# Designing a minibinder against an Allokutzneria DUF4232 protein

The target is a DUF4232 domain-containing protein from Allokutzneria.

Target sequence: MRVALVAVALLLSACTSAPPPPPPPPSVPEPCMKVTTGIVDAALGFRQMGLELANCGGKPFEVNGYPVVKFFDAEGNLLDLTVGHSATDDPGAKPLTIKPGERLVSHLSWRNTVTGIDRVPYTATALEIAPLEGVPGQKIDPRTTLDLGNTSRVDVTAWMPRT

Starting binder: REIDYDKLFEKLNSKDMRKFLRGDQKEIDEALEVVWELVKDEAKAKGFTKEEFIEEVLKNLKQ

Backbone model:
Amino acid sequence: MRVALVAVALLLSACTSAPPPPPPPPSVPEPCMKVTTGIVDAALGFRQMGLELANCGGKPFEVNGYPVVKFFDAEGNLLDLTVGHSATDDPGAKPLTIKPGERLVSHLSWRNTVTGIDRVPYTATALEIAPLEGVPGQKIDPRTTLDLGNTSRVDVTAWMPRT
Amino acid sequence: REIDYDKLFEKLNSKDMRKFLRGDQKEIDEALEVVWELVKDEAKAKGFTKEEFIEEVLKNLKQ
């Protein structure tokens, strides 16, 4: 009984100090950029997948450019294809200020066309997307397979305001 | 007799393409009229009537 009372007293002594305020949340690197993907829209062999860029930090920053996208198959191989600017949808890069909690949008588009026998059709199951050239890529699960056909071409737009 | 969707998309602007991706039936019908006007000479040469062309496109819409 006396040994148990000493143990309880030590625990009570540990609890009698006012706890320090909780530590601030872990700081995030500035600028903090989070890329996410939307669903794949489809019609007539055309595919389009939305991208979002969120400012997850505490300070505004400037965005002027394009996402940099790499596609990977189920075996982890990098697919050898061209990612270029969409002739129909790309407004071109412009300086944009993105405030904390704001989002910008882009999209990827492609054809699932398979023609000829000289190129193997691609199927991607994973992405690596850098928010901008020179920024580390983020590994992204698109949560579906991407039927890229064998055109070896994907189109991208600049980051643009969400409307 | 097949529709060359790659050539079709080279001619179609993004606004009409998005009607096929996300549009309601009225918007899809509008996009079909635009597509027909862009390709009708080629489609007729392949033996399509307008009705046959529209039916074939609608059959493949969510491909």
């Amino acid at each position: 009984m006396r040994v148990a009372l000493v143990a309880v007293a030590l625990l009570l002594s540990a609890c009698t100090s006012a706890p320090p305020p909780p530590p601030p949340p872990p700081s995030v690197p500035e600028p903090c950029m989070k890329v996410t993907t939307g669903i794949v829209d489809a019609a007539l062999g055309f595919r389009q997948m939305g991208l979002e860029l969120a400012n997850c930090g505490g300070k505004p920053f400037e965005v002027n450019g394009y996402p940099v996208v790499k596609f990977f198959d189920a075996e982890g191989n990098l697919l050898d294809l061209t990612v270029g600017h969409s002739a129909t949808d790309d407004p071109g890069a412009k300086p944009l200020t993105i405030k904390p909690g704001e989002r910008l949008v882009s999209h990827l588009s492609w054809r699932n066309t398979v023609t000829g026998i000289d190129r193997v059709p691609y199927t991607a199951t994973a992405l690596e997307i850098a928010p901008l050239e020179g920024v580390p890529g983020q590994k992204i699960d698109p949560r579906t397979t991407l039927d890229l056909g064998n055109t070896s071409r994907v189109d991208v737009t600049a980051w643009m305001p969400r409307t | 007799r097949e529709i060359d969707y790659d050539k079709l998309f080279e001619k179609l602007n993004s606004k009409d393409m998005r009607k096929f991706l996300r549009g309601d039936q009225k918007e899809i019908d509008e996009a079909l009229e635009v597509v027909w006007e862009l390709v009708k000479d080629e489609a007729k040469a392949k033996g399509f009537t307008k009705e046959e062309f529209i039916e074939e496109v609608l059959k493949n819409l969510k491909q």

None of these binders has been made or assayed; all structures and outcomes are computed predictions.

## Around the target's Arg111 and Leu44

Does p.Asp6Met/p.Arg18Phe favour or disfavour binding, with the starting design as the reference?

It is predicted to disfavour binding strongly and is discarded. Asp6, in binder helix 1, forms a salt bridge with target Arg111 and a hydrogen bond with target Thr113, while Arg18, in binder helix 2, only grazes target Gln48 and His107. The variant cannot be placed reliably on the target. Losing the carboxylate is a plausible cause, but this round does not separate the mutations.

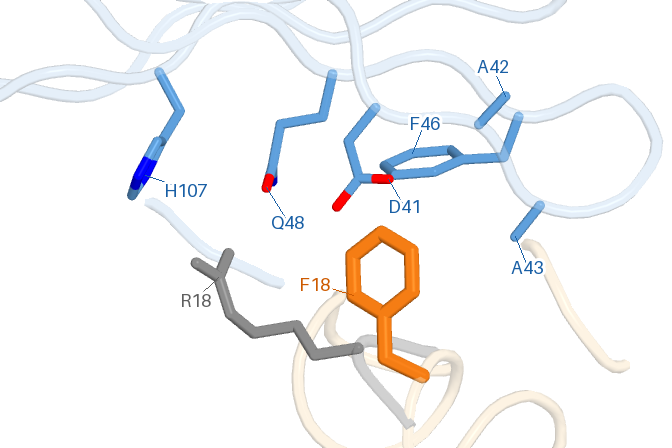
The p.Arg18Phe site, with the old side chain in gray, the new one in orange, and target residues including Phe46, Gln48 and His107 in blue. Here and below, any dashes link polar atoms that lie close in one sampled model; the text follows the consensus of the predictions, so the two can differ.

How would you rate p.Leu61Tyr: helps, hurts, or neutral?

It hurts predicted binding, so the reference stands. Leu61, in binder helix 4, rests against target Leu44, and their backbones share a hydrogen bond. Tyrosine gives no dependable binding geometry, perhaps because its larger, rigid ring fits poorly here.

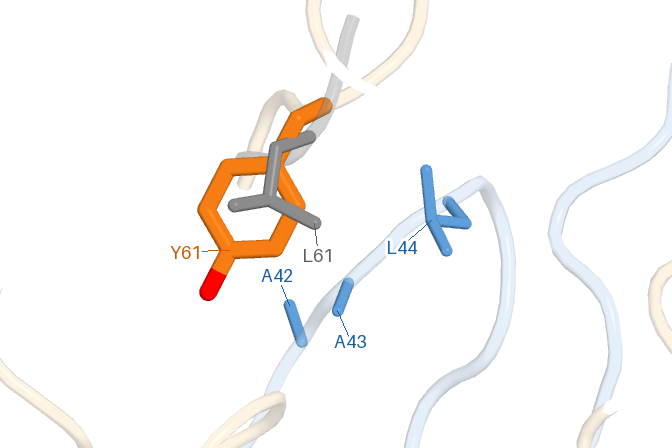
Mutation p.Leu61Tyr beside target Ala42, Ala43 and Leu44.

Does the p.Asp6Trp variant show enhanced predicted affinity over the reference?

No, predicted affinity is diminished, and the binder keeps Asp6. A bulky, neutral indole cannot form the salt bridge to target Arg111, which may be why the variant has no clear placement.

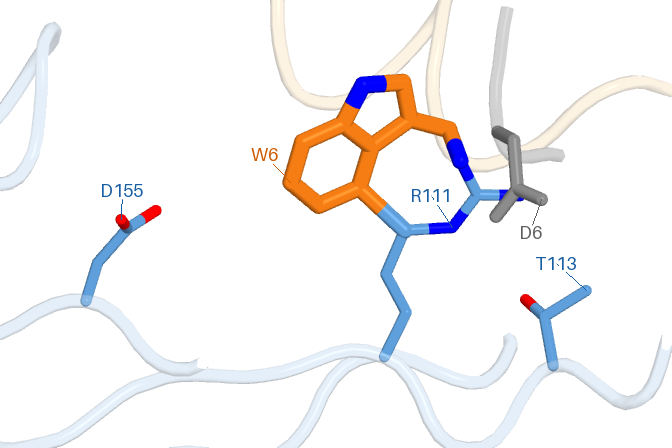
Mutation p.Asp6Trp with target Arg111, Thr113 and Asp155.

## Binder helix 2 and its surroundings

Would p.Lys19Ile/p.Ala31Leu make the binder better?

Probably, yes: predicted binding improves, and this variant becomes the reference. Binder positions 19 (helix 2) and 31 (helix 3) have no consistent target contact before or after. Elsewhere, binder Met17 gains packing against target Thr88, while binder Ser14 loses its hydrogen bond to target Asp89 and binder Leu21 its packing against target Ala43. These shifts do not explain the gain, which might arise within the binder's own fold.

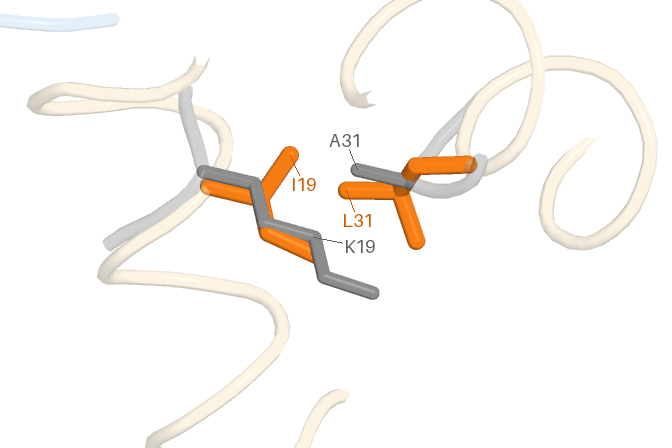
The p.Lys19Ile/p.Ala31Leu sites, with no target residue near enough to draw.

Is p.Met17Ile/p.Gln25Pro likely to favour or disfavour binding?

It is expected to disfavour binding heavily and is not kept. Binder Met17 lies against target Phe46 and Thr88, whereas Gln25, in binder helix 3, makes no lasting target contact. The variant yields no trustworthy complex. Proline lacks a backbone NH and restricts the chain, so it could disturb helix 3, though the pair leaves the cause open.

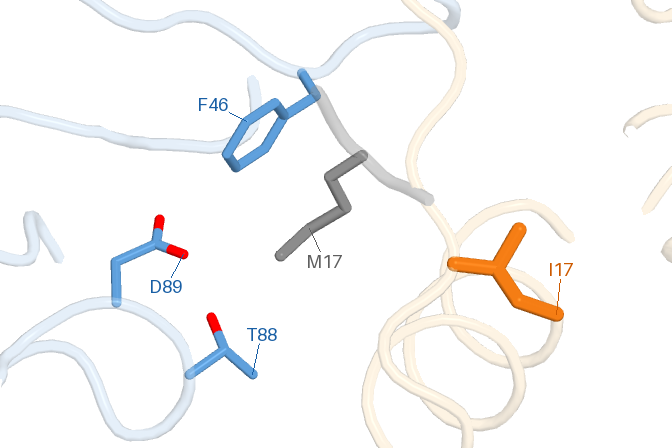
Mutation p.Met17Ile, overlaid on the earlier design's pose, near target Phe46, Thr88 and Asp89.

Does p.Asp16Gln help, hurt, or make no difference?

It helps predicted binding and joins the reference. Neither residue at this position in binder helix 2 steadily touches the target, so the contacts offer no explanation. Removing a negative charge or gaining glutamine's greater helix propensity might contribute.

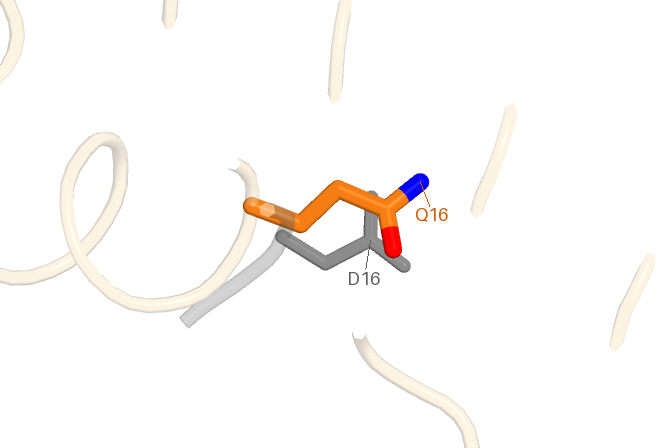
The p.Asp16Gln site, with no target residue close enough to show.

Is affinity expected to rise with p.Asn13Ser/p.Met17Ile?

Yes, computed affinity is enhanced, and both mutations are carried forward. Binder loop position 13 only brushes target Thr88 with either residue. Binder Ile17 keeps methionine's packing against target Phe46 but gives up that against Thr88. Binder Asp6 picks up packing against target Thr113, a contact also seen in the starting design. Neither mutation can claim the gain alone, but isoleucine is evidently acceptable here, which points to proline as the likelier problem in p.Met17Ile/p.Gln25Pro.

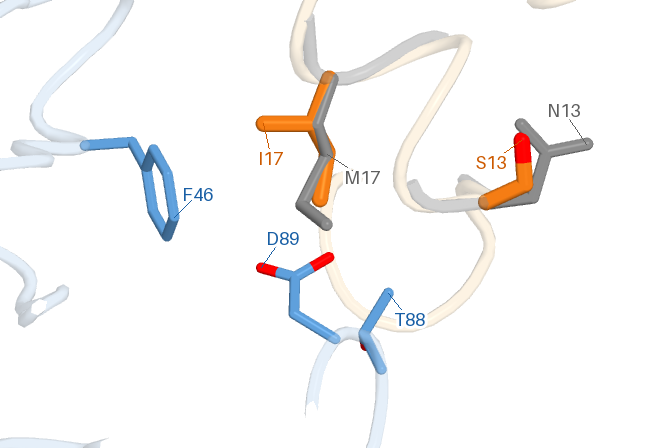
Mutations p.Asn13Ser/p.Met17Ile with target Phe46, Thr88 and Asp89.

## The target's Asp41–Gln48 segment and Arg111 site

Would p.Leu21Phe/p.Leu61Phe improve the binder?

Probably not; predicted binding looks far worse, and the pair is dropped. Leu21, in binder helix 2, sits against target Asp41, Ala42, Phe46 and Gln48, and phenylalanine keeps these while adding Ala43. Binder Phe61 retains the backbone hydrogen bond to target Leu44 but loses the packing, and binder Asp6 stops packing against target Thr113. The rings may shift the binder away from a fit that suits leucines.

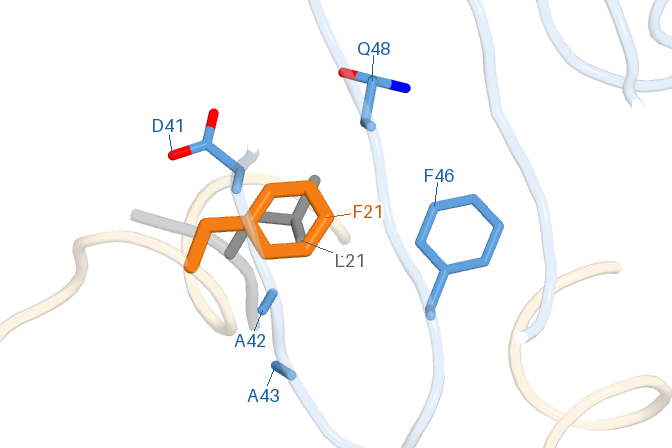
Mutation p.Leu21Phe among target Asp41, Ala42, Ala43, Phe46 and Gln48.

Does p.Asp6Glu/p.Leu12Tyr favour or disfavour binding?

It strongly disfavours modelled binding, leaving the reference unchanged. Binder Glu6 still touches target Arg111 but loses the salt bridge, along with the hydrogen bond and packing to target Thr113. Binder loop position 12 just skims target Thr88 either way, and binder Arg22 gains a hydrogen bond to target Gln48. Glutamate keeps the charge but is a methylene longer, suggesting that reach matters, although the tyrosine may share the blame.

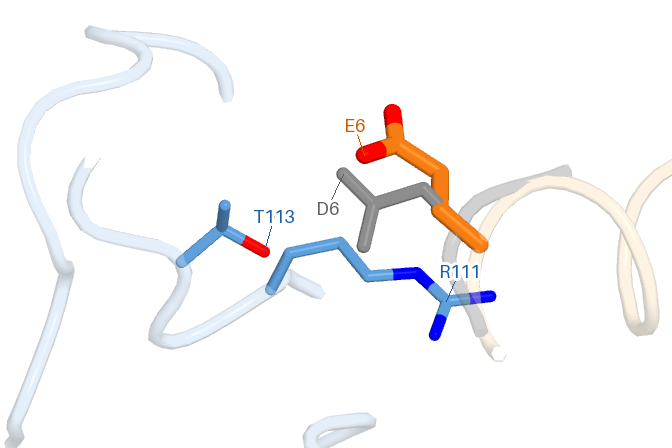
Mutation p.Asp6Glu facing target Arg111 and Thr113.

How does p.Asp6Trp rate on the current reference: helpful, harmful, or neutral?

It is predicted to be very harmful and is rejected. The binder's tryptophan leans on target Arg111 and Thr151, without aspartate's salt bridge or its hydrogen bond to target Thr113. Packing appears to be a poor substitute for those polar interactions.

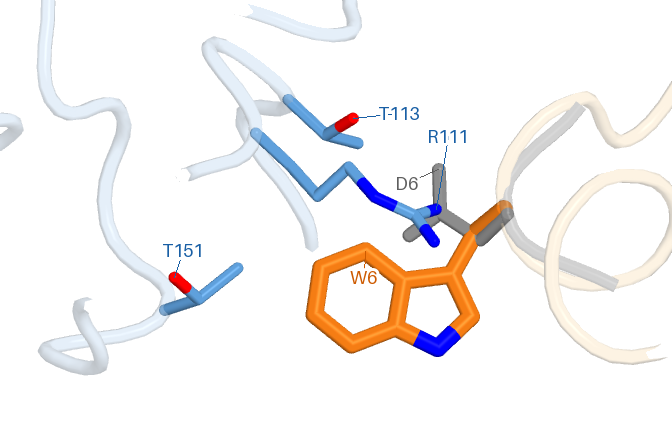
Mutation p.Asp6Trp with target Arg111, Thr113 and Thr151.

## The binder residues around target Leu44 and Phe46

Does p.Phe20Val/p.Gln63Met enhance predicted affinity?

No, predicted affinity is greatly diminished, and neither mutation is kept. Phe20, in binder helix 2, presses against target Leu44, whereas the shorter valine hardly reaches it or Ala43. At the binder's C terminus, Met63 preserves glutamine's backbone hydrogen bonds to target Gly45 and Arg47, and adds packing and a backbone hydrogen bond with target Leu44. Binder Asp6 loses its packing against target Thr113. One reading is that the terminal gains cannot repay the missing aromatic ring.

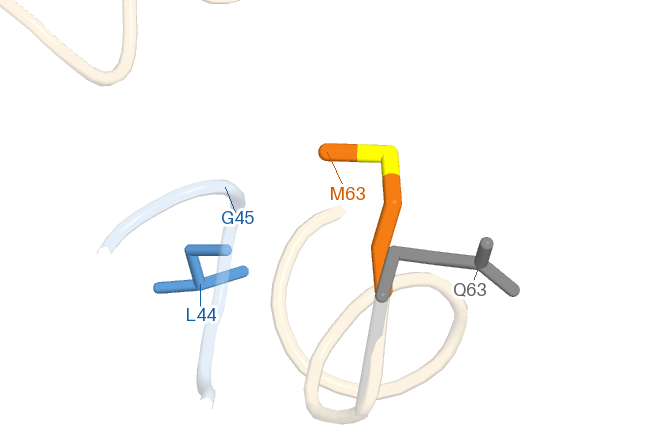
Mutation p.Gln63Met beside target Leu44 and Gly45.

Would the binder be better with p.Phe9Asn/p.Val57Ala?

Probably not; it looks far worse in the prediction and is set aside. Phe9, in binder helix 1, covers target Leu44 and Phe46, and Val57, in binder helix 4, also meets that leucine. No reliable complex emerges. One polar and one smaller replacement plausibly strip nonpolar surface from around target Leu44, though their separate costs are unknown.

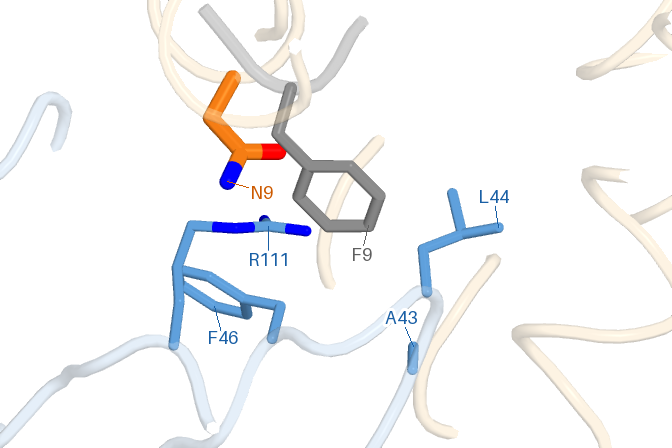
Mutation p.Phe9Asn near target Ala43, Leu44, Phe46 and Arg111.

Should p.Leu21Phe/p.Leu61Ala favour or disfavour binding?

It is computed to disfavour binding severely, so the reference holds. Binder Phe21 again adds target Ala43 to leucine's contacts. Binder Ala61 loses both the packing and the backbone hydrogen bond with target Leu44, leaving only glancing contact. Binder Asp6 also lets go of target Thr113, and binder Arg22 no longer packs against target Asp41. Such scattered losses suggest that the whole binder sits differently.

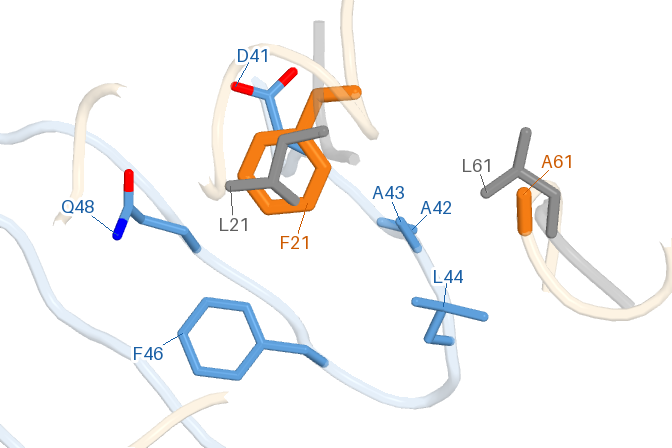
Mutations p.Leu21Phe/p.Leu61Ala along target Asp41 to Leu44, Phe46 and Gln48.

Will p.Val57Pro help, hurt, or be neutral?

It hurts predicted binding badly and is discarded. Binder Val57 contacts target Leu44, and with proline there the binder's placement becomes uncertain. Proline probably disrupts helix 4, which also presents binder Leu61 to the target.

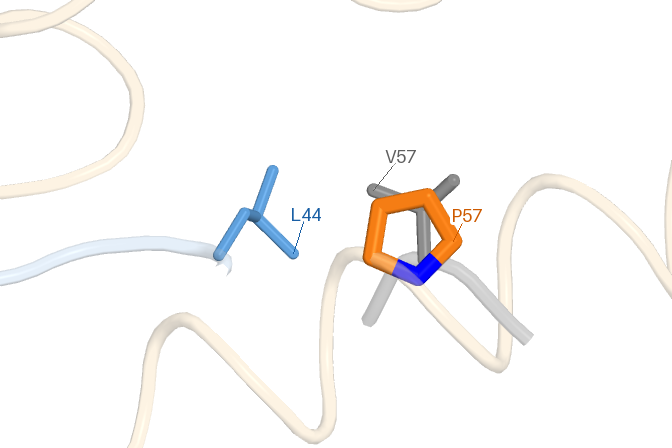
Mutation p.Val57Pro, overlaid on the earlier design's pose, beside target Leu44.

Does p.Leu61Phe alone give higher modelled affinity than the reference?

No, modelled affinity is lower, and leucine stays. Binder Phe61 keeps the packing and backbone hydrogen bond with target Leu44 and adds packing against target Ala43, so the contacts do not account for the decline. A flat ring may simply fit less comfortably than a branched chain.

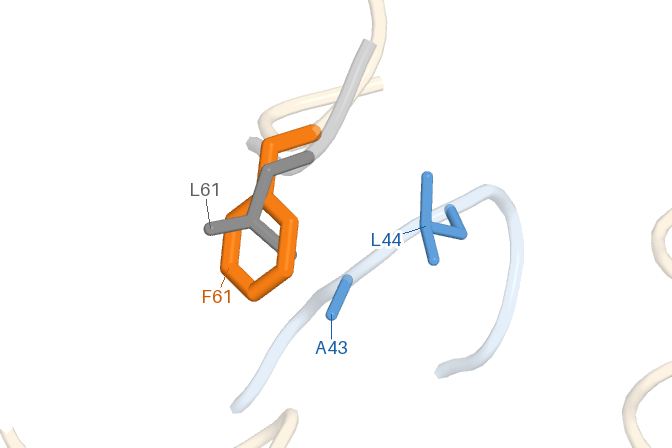
Mutation p.Leu61Phe next to target Ala43 and Leu44.

Would p.Tyr5Arg/p.Phe20Tyr make a better binder?

Probably not; expected binding is far worse, and the pair is dropped. Binder Tyr5 (helix 1) and Phe20 both lie against target Leu44, and the variant has no well-defined bound position. Either the added charge or the added hydroxyl could be costly beside this nonpolar side chain.

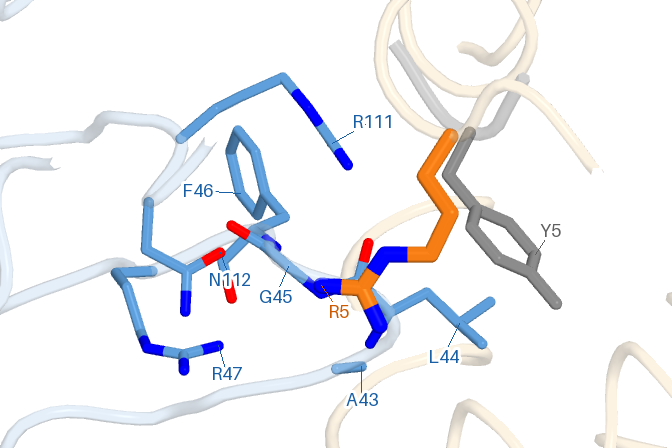
Mutation p.Tyr5Arg, overlaid on the earlier design's pose, with target residues including Leu44, Phe46 and Arg111.

Is binding favoured or disfavoured by p.Ser14Thr/p.Leu61Met?

It is predicted to be disfavoured, and the reference remains. Ser14, in binder helix 2, scarcely meets target Thr88 and Asp89, whereas threonine hydrogen-bonds to the backbone of the first and both bonds to and packs against the second. Binder Met61 preserves leucine's interactions with target Leu44. The contacts leave the loss unexplained; methionine's flexibility or the cost of removing water from polar groups might contribute.

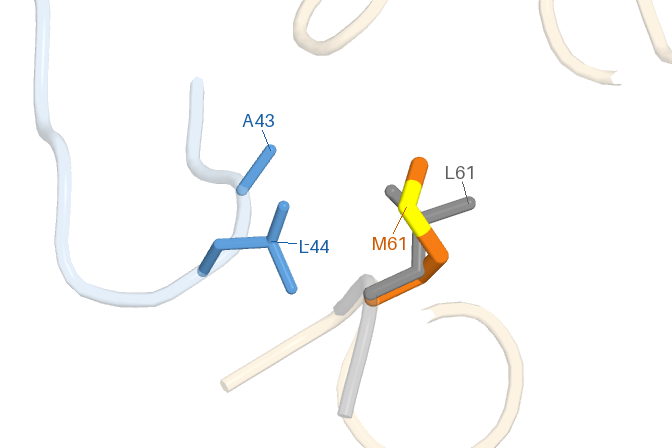
Mutation p.Leu61Met next to target Ala43 and Leu44.

How would you rate p.Phe9Leu/p.Leu21Tyr: helps, hurts, or neutral?

It hurts computed binding and is not adopted. Binder Leu9 still meets target Leu44 but trades target Phe46 for Arg111. Binder Tyr21 keeps target Asp41 and Phe46, exchanges Ala42 for Ala43, and hydrogen-bonds to Gln48 instead of packing against it. Binder Arg22 loses its packing against target Asp41. Thinner coverage of target Phe46 may matter, but neither mutation is tried alone.

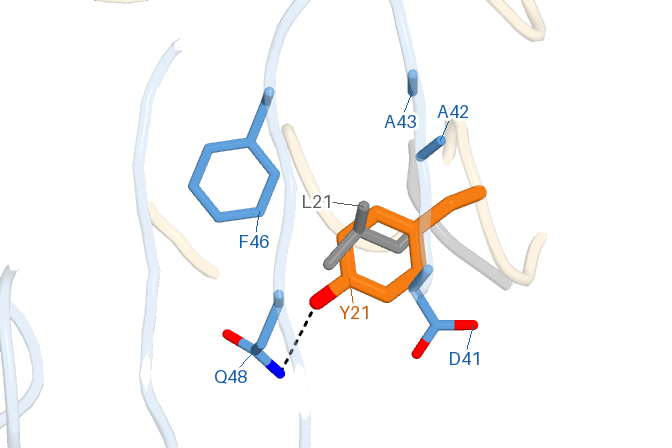
Mutation p.Leu21Tyr among target Asp41, Ala42, Ala43, Phe46 and Gln48.

Does p.Tyr5Arg by itself enhance predicted affinity?

No, predicted affinity falls sharply, and the binder keeps Tyr5. Without that ring against target Leu44, no convincing complex is found, probably because a flexible, charged side chain suits this nonpolar cluster poorly. This mutation could by itself explain the result for p.Tyr5Arg/p.Phe20Tyr, so the effect of tyrosine at binder position 20 remains unknown.

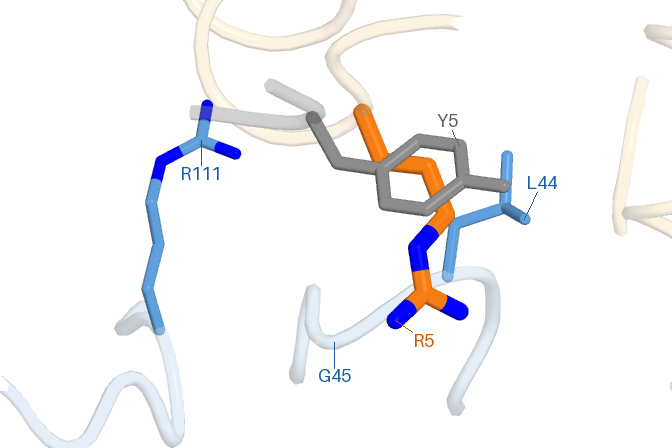
Mutation p.Tyr5Arg near target Leu44, Gly45 and Arg111.

## The whole interface

The best design carries p.Asn13Ser/p.Asp16Gln/p.Met17Ile/p.Lys19Ile/p.Ala31Leu. It is predicted to bind far better than the starting design, and its interface is modelled with confidence.

Final binder: REIDYDKLFEKLSSKQIRIFLRGDQKEIDELLEVVWELVKDEAKAKGFTKEEFIEEVLKNLKQ

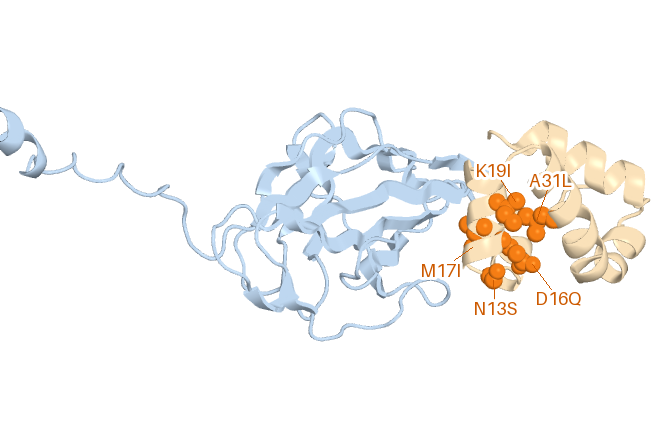
The final complex, with the target in pale blue, the binder in pale orange, and side chains that differ from the start as orange spheres.

The predictions favour a binder that surrounds target Leu44 with aromatic Tyr5, Phe9 and Phe20 and aliphatic Val57 and Leu61, and that covers target Phe46 with its own Phe9, Ile17 and Leu21. Polar contacts border this cluster. Binder Asp6 offers a short carboxylate to target Arg111 and Thr113, and binder Arg22 forms a salt bridge with target Asp41. Backbone hydrogen bonds link binder Leu61 to target Leu44, and binder Gln63 to target Gly45 and Arg47.

The predicted gains leave this arrangement largely intact: apart from isoleucine at binder position 17, the retained mutations have little or no target contact. Single mutations argue against arginine at binder position 5, tryptophan at 6, proline at 57, and phenylalanine or tyrosine at 61. Paired mutations also warn, less certainly, against a longer acid at 6, smaller residues at 9 and 20, aromatic rings at 21 and proline at 25. Overall, the predictions favour preserving the nonpolar fit and the aspartate's salt bridge over enlarging side chains to collect extra contacts.